The target is a MADF domain-containing protein from Acroporidae.

Target sequence: MSKPAKKQDGDKPAEKMMFWTERHDTILCREILIHNPFQNKKSSIQRGQVWKNIAERLVTVKEVQFKADLDQRAVRDRYNLLANKLRRKLKDKEKASGIETDMTELEAALEDLIEREDQSDAQHKENQEQNIKKREDREVAEDMRAKSLERLGETQKRKREDIQLSQVKKKRGSAGDAVAF

Starting binder sequence: QKDEKKLRKEAKEALRAKYKALYKIEELIEGGGDDEESLKKMKKYTKIYKKAAKKFKKLMKKLKKLKKKKQ

The two are predicted to dock like this:
């Protein structure tokens, strides 16, 4: 996997990575289940803020010791590692017959999180696609209206007609899109 | 199998309930409330936590037993 930690900064040895026990991983998943970063769109600022809040909360946990400088990147990266490992295990199990999962508390939490993440991301993608289609449909309707006005030949509205024609021709190059707001 | 999928779903639901109750308890502790309403809520969420934790453990035992039966 091409996701290296900050291994080298040139003149200082990298600070030792935190050692994640199963208990650390379970508490991480507990916090993710409670605070649900996945309700926010993938790559959004809001999802990032939830990850940051989770990191801050983990540093204060008394059950196990988390690293004092734990940040949102570390917690997100750990979750993704655990989730991807479980995704592979479940995929391989689907191919292999006769093997059932050894369901631990950690695996139960991870399965739930994976399902929530996938459902939320699919829903956000579907919503985005519908919004794009609505915009495209509106643009088509605006073009058809402009063409209908051209056929009617409104000469008194020559200035407005030029603006209409300019707006139709300009849609590909204009920075302003009043519908987007 | 159909029975296993149902038990897994119920276990995940119980685990989520356990975590939500724990979070409420932790909020009450951090709030430092020693008034009667805070203590009443603490007792309420402690009961919910214990019930959910017990249910989760039972379901996990059933899943483990089901795995042995398939072997």
């Amino acid at each position: 996997m091409s996701k290296p930690a900050k291994k080298q900064d040139g003149d200082k040895p990298a600070e030792k990575m935190m050692f994640w026990t199963e208990r650390h991983d379970t508490i991480l998943c507990r916090e993710i289940l409670i605070h649900n970063p996945f309700q926010n769109k993938k790559s959004s600022i809001q999802r990032g803020q939830v990850w940051k809040n989770i990191a801050e909360r983990l540093v204060t946990v008394k059950e196990v010791q988390f690293k004092a400088d734990l940040d949102q990147r570390a917690v997100r990266d750990r979750y993704n590692l655990l989730a991807n490992k479980l995704r592979r295990k479940l995929k391989d199990k689907e191919k292999a017959s006769g093997i059932e999962t050894d369901m631990t508390e950690l695996e139960a939490a991870l399965e739930d999180l994976i399902e929530r993440e996938d459902q939320s991301d699919a829903q956000h993608k579907e919503n985005q696609e519908q919004n794009i289609k609505k915009r495209e449909d509106r643009e088509v309707a605006e073009d058809m209206r402009a063409k209908s006005l051209e056929r009617l030949g409104e000469t008194q509205k020559r200035k407005r007609e030029d603006i209409q024609l300019s707006q139709v021709k300009k849609k590909r190059g204009s920075a302003g899109d009043a519908v987007a707001f | 199998q159909k029975d296993e999928k149902k038990l897994r779903k119920e276990a995940k639901e119980a685990l989520r309930a356990k975590y939500k109750a724990l979070y409420k308890i932790e909020e009450l502790i951090e709030g430092g409330g020693d008034d009667e309403e805070s203590l009443k809520k603490m007792k309420k969420y402690t009961k919910i936590y214990k019930k959910a934790a017990k249910k989760f453990k039972k379901l996990m035992k059933k899943l483990k037993k089901l795995k042995k039966k398939k072997q």

Every structure and effect described here comes from computer prediction, and no binding has been measured.

## Mutant 1: M60F

What does M60F, in the binder's second helix, do?

Result: Predicted affinity decreases sharply. Phenylalanine lies against target M103 and T104, as methionine does, and binder Y19 gains packing with target E105. The contacts do not explain the loss, though a rigid ring may fit poorly here. The starting design remains the incumbent, the best design so far.

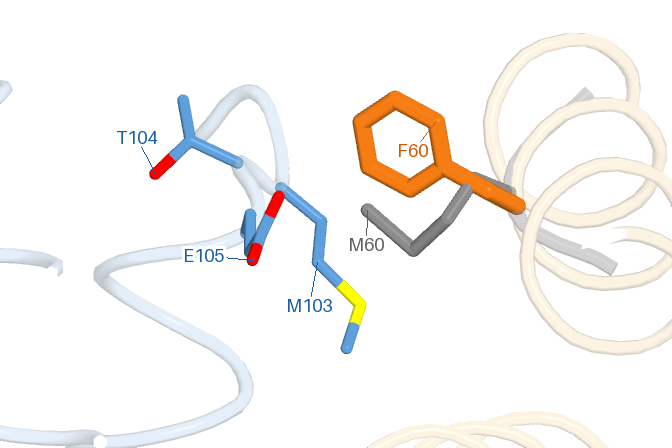
M60F beside target M103, T104 and E105, with the old side chain gray, the new one orange and target residues blue. In every panel, a dashed line is a polar contact in that particular model; the discussion ignores those that don't recur across predictions.

## Mutant 2: M60L

How does M60L fare at the same position?

Result: This change is predicted to boost binding. Leucine keeps target M103 but leaves T104, and binder Y19 gains packing with target E105. Binder E4 loses contact with the like-charged target E100, while binder E26 loses its salt bridge to target R30. A compact hydrophobic side chain may fit here better than methionine or a ring. This mutant becomes the incumbent.

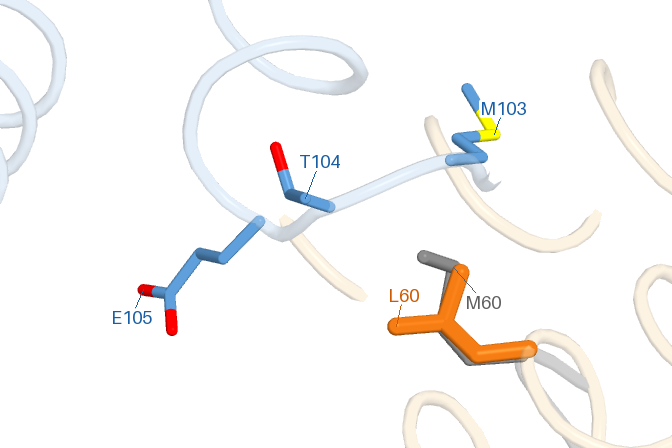
M60L beside target M103, T104 and E105.

## Mutant 3: K12D

What follows from K12D, in the first helix?

Result: Predicted affinity decreases steeply, and no reliable pose emerges. The incumbent's lysine rests on target A108, E111 and D112 and forms salt bridges with E111 and E115. Aspartate would probably be repelled by this acidic patch. K12 stays.

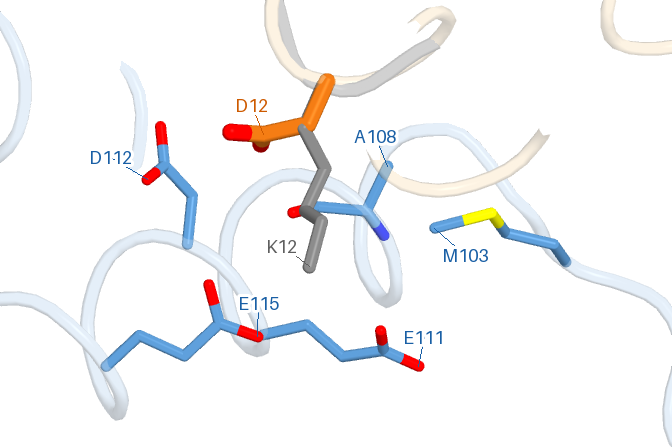
K12D overlaid on the incumbent's pose, near target A108, E111, D112 and E115.

## Mutant 4: K5R

Does K5R, near the binder's N-terminus, make a difference?

Result: Predicted affinity is essentially unchanged. The positive charge is conserved, and neither side chain makes lasting contact with the target. The change is not kept.

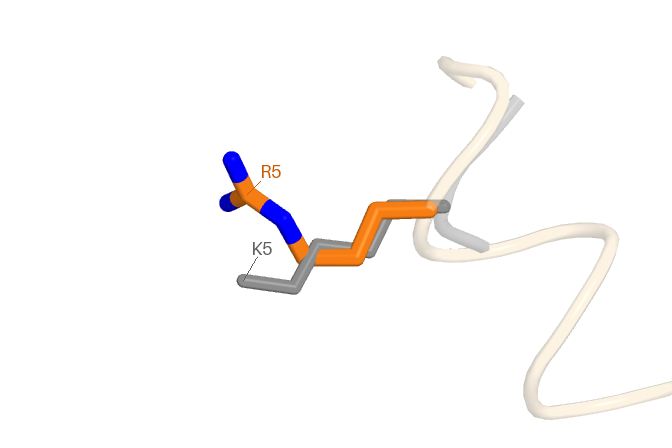
K5R, with no target residue close enough to draw.

## Mutant 5: R8A

What happens with R8A, in the first helix?

Result: The change is predicted to diminish binding greatly. Arginine lies against target M103 and pairs with E111, despite the positive K93 nearby. Alanine only grazes M103, so the lost reach and charge probably outweigh any relief from repulsion. R8 stays.

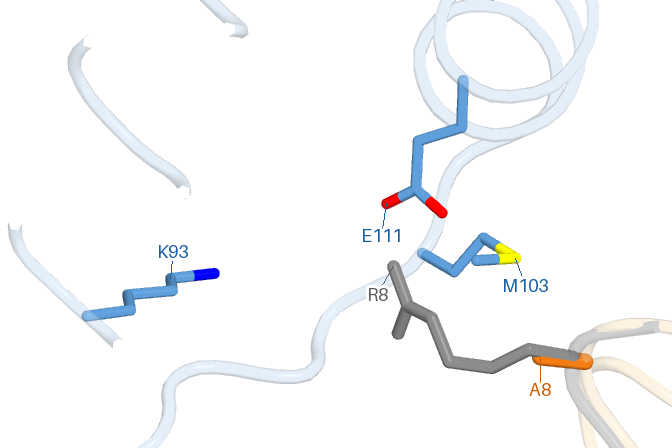
R8A beside target K93, M103 and E111.

## Mutant 6: E26M and K64I

How do E26M and K64I, one in each helix, fare together?

Result: Predicted affinity decreases sharply, with no dependable pose. In the incumbent, E26 forms a salt bridge with target R57, though close to the acidic E31 and E63, and K64 just brushes target D102. Both changes put hydrophobic groups near target charges, but their effects cannot be separated. Neither is kept.

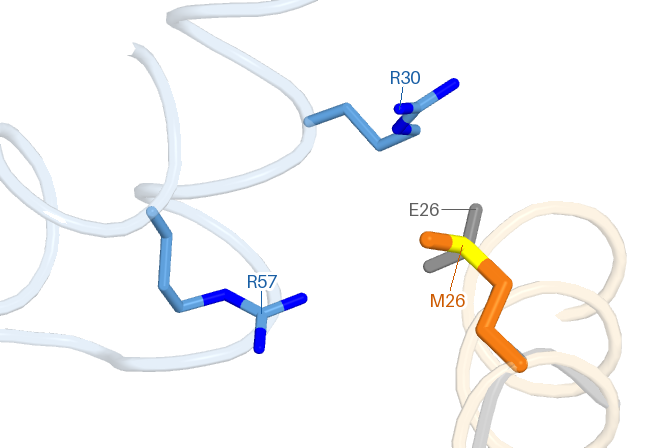
E26M overlaid on the incumbent's pose, near target R30 and R57.

## Mutant 7: Y23I

What is the effect of Y23I, in the first helix?

Result: A large decrease in affinity is predicted. Tyrosine spans target I34 and H35, whereas isoleucine reaches only I34. Binder K67 also loses contact with target T101. The broad ring seems to cover a surface that the shorter side chain cannot, and Y23 stays.

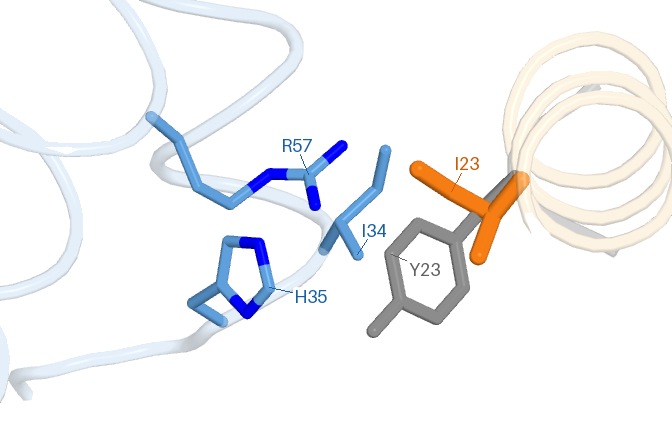
Y23I beside target I34, H35 and R57.

## Mutant 8: Y19E

What about Y19E, one helical turn earlier?

Result: This change is predicted to diminish binding severely, and the binder's placement becomes uncertain. Tyrosine nestles against target R30, L33, I34 and E105 and hydrogen-bonds to E105. Glutamate would put a negative charge beside that acid and against hydrophobic side chains, a likely mismatch. Y19 stays.

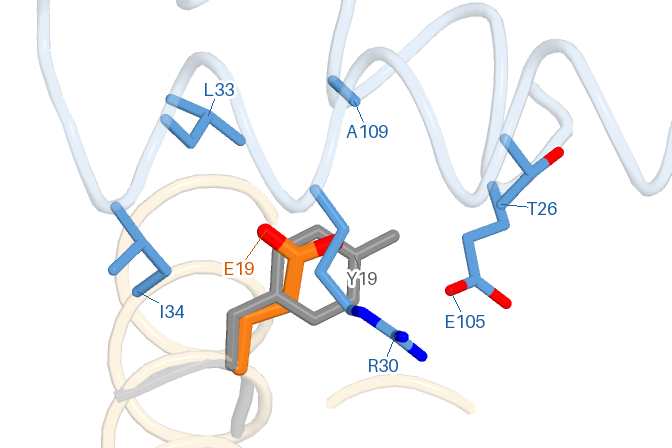
Y19E overlaid on the incumbent's pose, near target R30, L33, I34 and E105.

## Mutant 9: K67L

How does K67L, near the binder's C-terminus, turn out?

Result: Predicted affinity decreases markedly. Both side chains touch target T101, so the contacts offer no explanation. Lysine's charge may suit this loop, which carries the acidic E100 and D102. K67 stays.

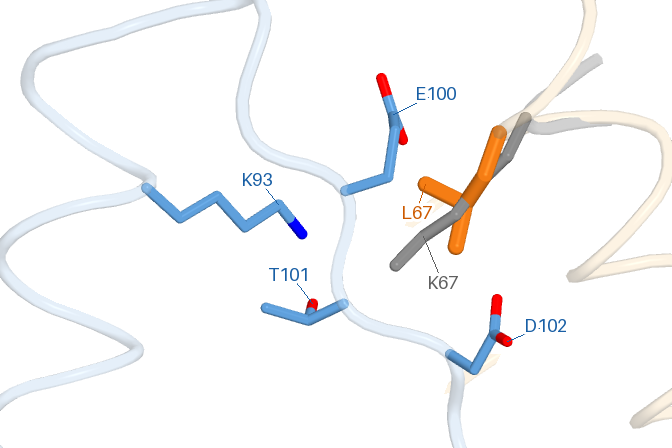
K67L beside target K93, E100, T101 and D102.

## Mutant 10: K12I

What does K12I do in the first helix?

Result: It is predicted to diminish binding. Isoleucine keeps the packing with target A108, E111 and D112 and adds M103, while binder K64 settles against target D102. The salt bridges to E111 and E115 disappear, and a hydrophobic group may be a poor neighbor for these acids. The incumbent stands.

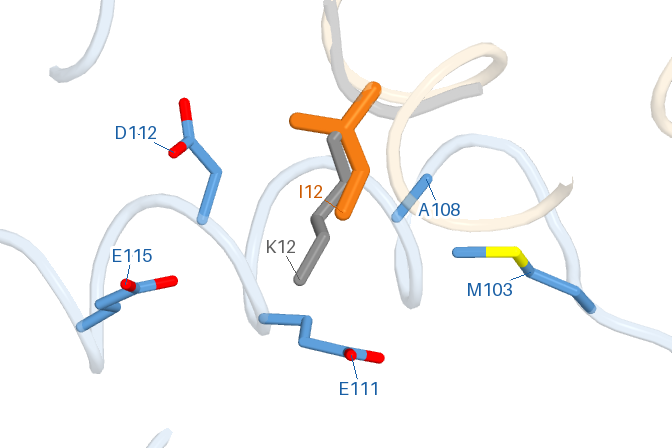
K12I beside target M103, A108, E111, D112 and E115.

## Mutant 11: L22F and F56A

What comes of pairing L22F, in the first helix, with F56A, in the second?

Result: Affinity is predicted to decrease. F22 lies against target R30 as leucine does, but A56 gives up the ring's contacts with target E105 and A108. Binder L60 picks up E105, and binder L15 loses target A109. Removing the ring is a plausible cause, though neither change is tested alone. Both are dropped.

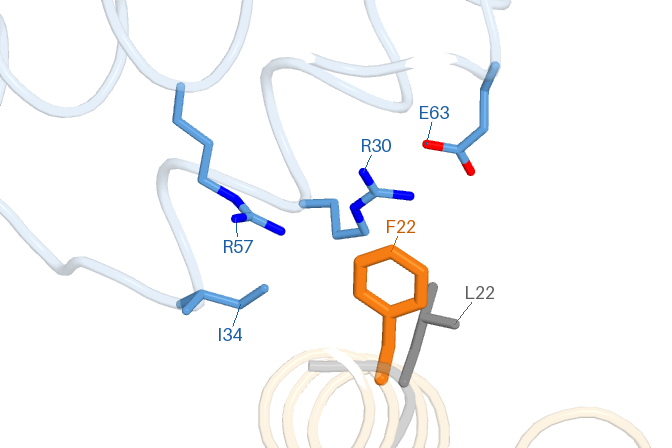
L22F beside target R30, I34, R57 and E63.

## Mutant 12: K12N

How does K12N compare with the incumbent?

Result: Predicted affinity decreases greatly. Asparagine touches target A108 and D112, but loses lysine's packing on E111 and its salt bridges to E111 and E115. Polarity alone does not seem to replace them. K12 stays.

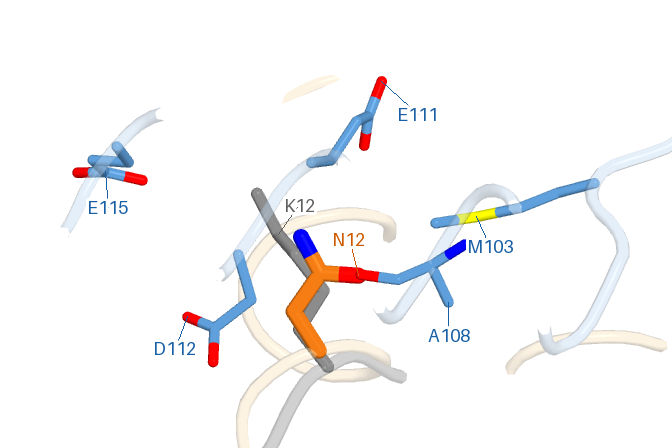
K12N beside target A108, E111, D112 and E115.

## Mutant 13: K24Q and E36A

Do K24Q and E36A, one in each helix, alter anything?

Result: Predicted binding stays about level. Neither position has a stable target contact before or after. Elsewhere, binder K12 gains packing with target M103, and binder K20 comes near the like-charged target R116. Neither change is carried forward.

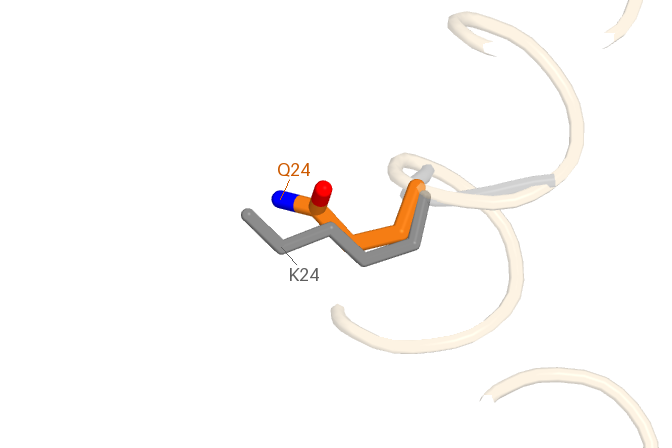
K24Q, with no target residue within drawing range.

## Mutant 14: K12S

What happens with K12S?

Result: Predicted affinity holds roughly steady. Serine loses lysine's salt bridges but hydrogen-bonds to the backbone of target A108 and touches D112. New salt bridges join binder R8 to target E107 and binder K9 to target E115. Binder R16 gains target L33, while binder L22 loses target R30. The gains may offset the losses, suggesting that a charge at position 12 is not essential. The incumbent is retained.

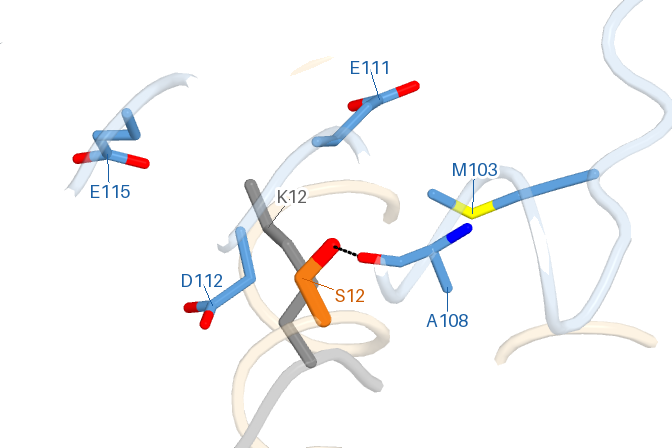
K12S beside target A108, E111, D112 and E115.

## Mutant 15: K12L

And how does K12L fare?

Result: It is predicted to diminish binding considerably. Leucine touches target A108 and D112, with neither lysine's salt bridges nor serine's hydrogen bond. It also lacks isoleucine's contacts with M103 and E111, which may be why it fares worse than that residue. K12 stays.

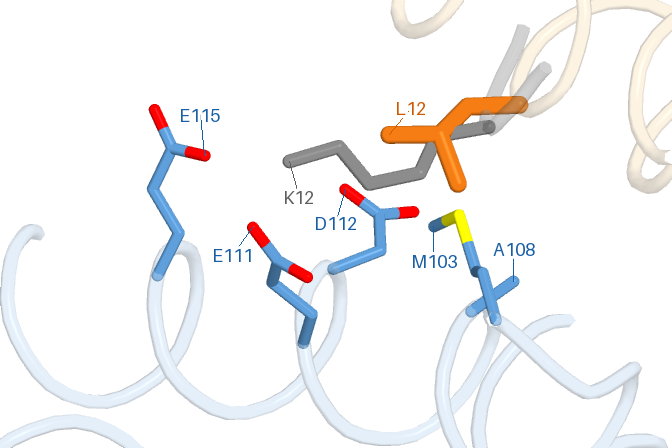
K12L beside target M103, A108, E111, D112 and E115.

## Mutant 16: R8M and K18S

What do R8M and K18S, both in the first helix, do together?

Result: Predicted affinity decreases steeply. M8 still lies against target M103 but cannot pair with E111, and S18 loses lysine's salt bridge to target E105. Losing positive charges that face acids is the likely cause, in line with R8A, but each change's share is unknown. Neither is kept.

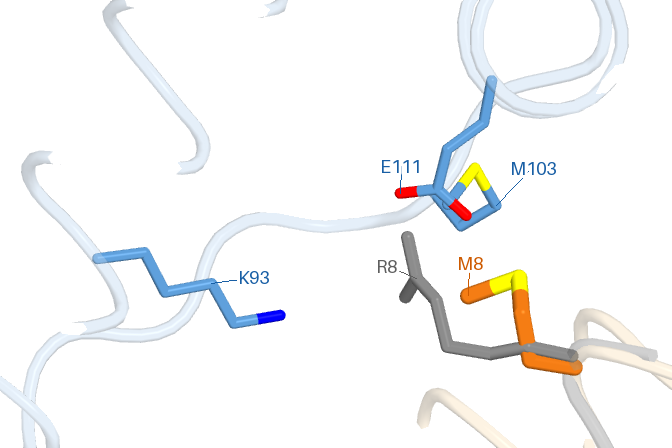
R8M beside target K93, M103 and E111.

## Mutant 17: K6R and R16F

What follows from combining K6R and R16F in the first helix?

Result: The pair is predicted to boost binding. Position 6 has no lasting target contact either way. R16 forms a salt bridge with target D112 but sits near the positive R116, whereas F16 packs against L33 and R116. Binder Y19 loses packing with target E105 but keeps its hydrogen bond. Trading repulsion for nonpolar contact plausibly explains the gain, though R16F is not tested alone. Both changes enter the incumbent.

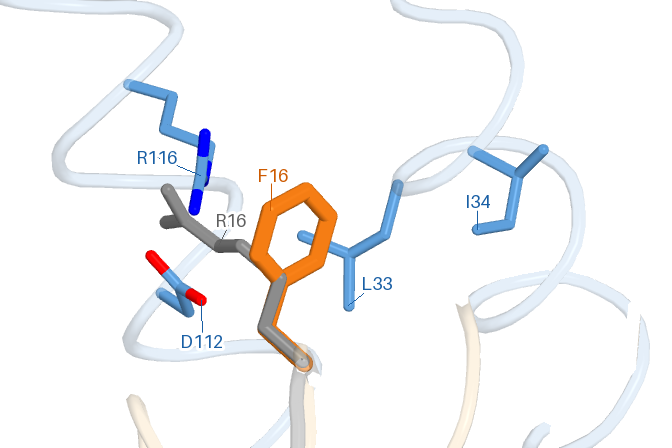
R16F beside target L33, I34, D112 and R116.

## The best design

Mutant 17 is the best overall, carrying K6R, R16F and M60L. Its modelled interface is confident, and its predicted affinity is far above that of the starting design.

Final binder sequence: QKDEKRLRKEAKEALFAKYKALYKIEELIEGGGDDEESLKKMKKYTKIYKKAAKKFKKLLKKLKKLKKKKQ

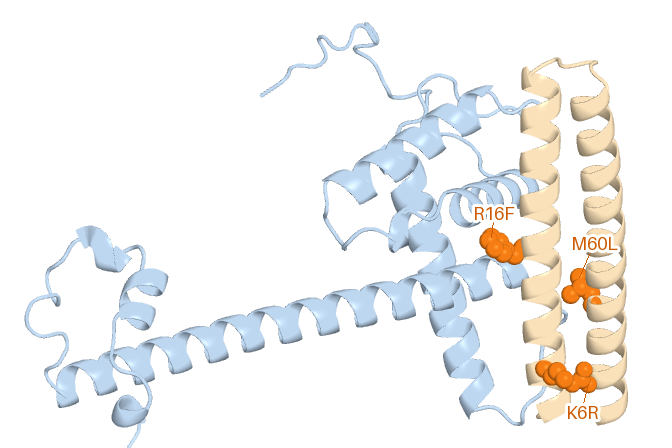
The final complex, with the target pale blue, the binder pale orange and side chains that differ from the start as orange spheres.

## What this target wants from a binder

The predictions favor aromatic side chains along the binder's first helix, facing target L33, I34 and H35. These are Y19, which also hydrogen-bonds to target E105, Y23 and probably F16. Against target M103, they prefer leucine at binder position 60 to methionine, and strongly to phenylalanine. Binder L15 and F56 cover target E105 and A108, though their individual importance is untested.

Near the target's acids, the predictions favor long, positive side chains: binder R8 at target E111, K12 at E111 and E115, K67 by the D102 loop, and possibly K18 at E105. Serine is the only tested substitute that matches lysine at position 12.

They argue against acids at binder positions 12 and 19, leucine, isoleucine or asparagine at 12, alanine at 8, isoleucine at 23 and leucine at 67. The changes tried away from the interface, at 5, 24 and 36, make little predicted difference.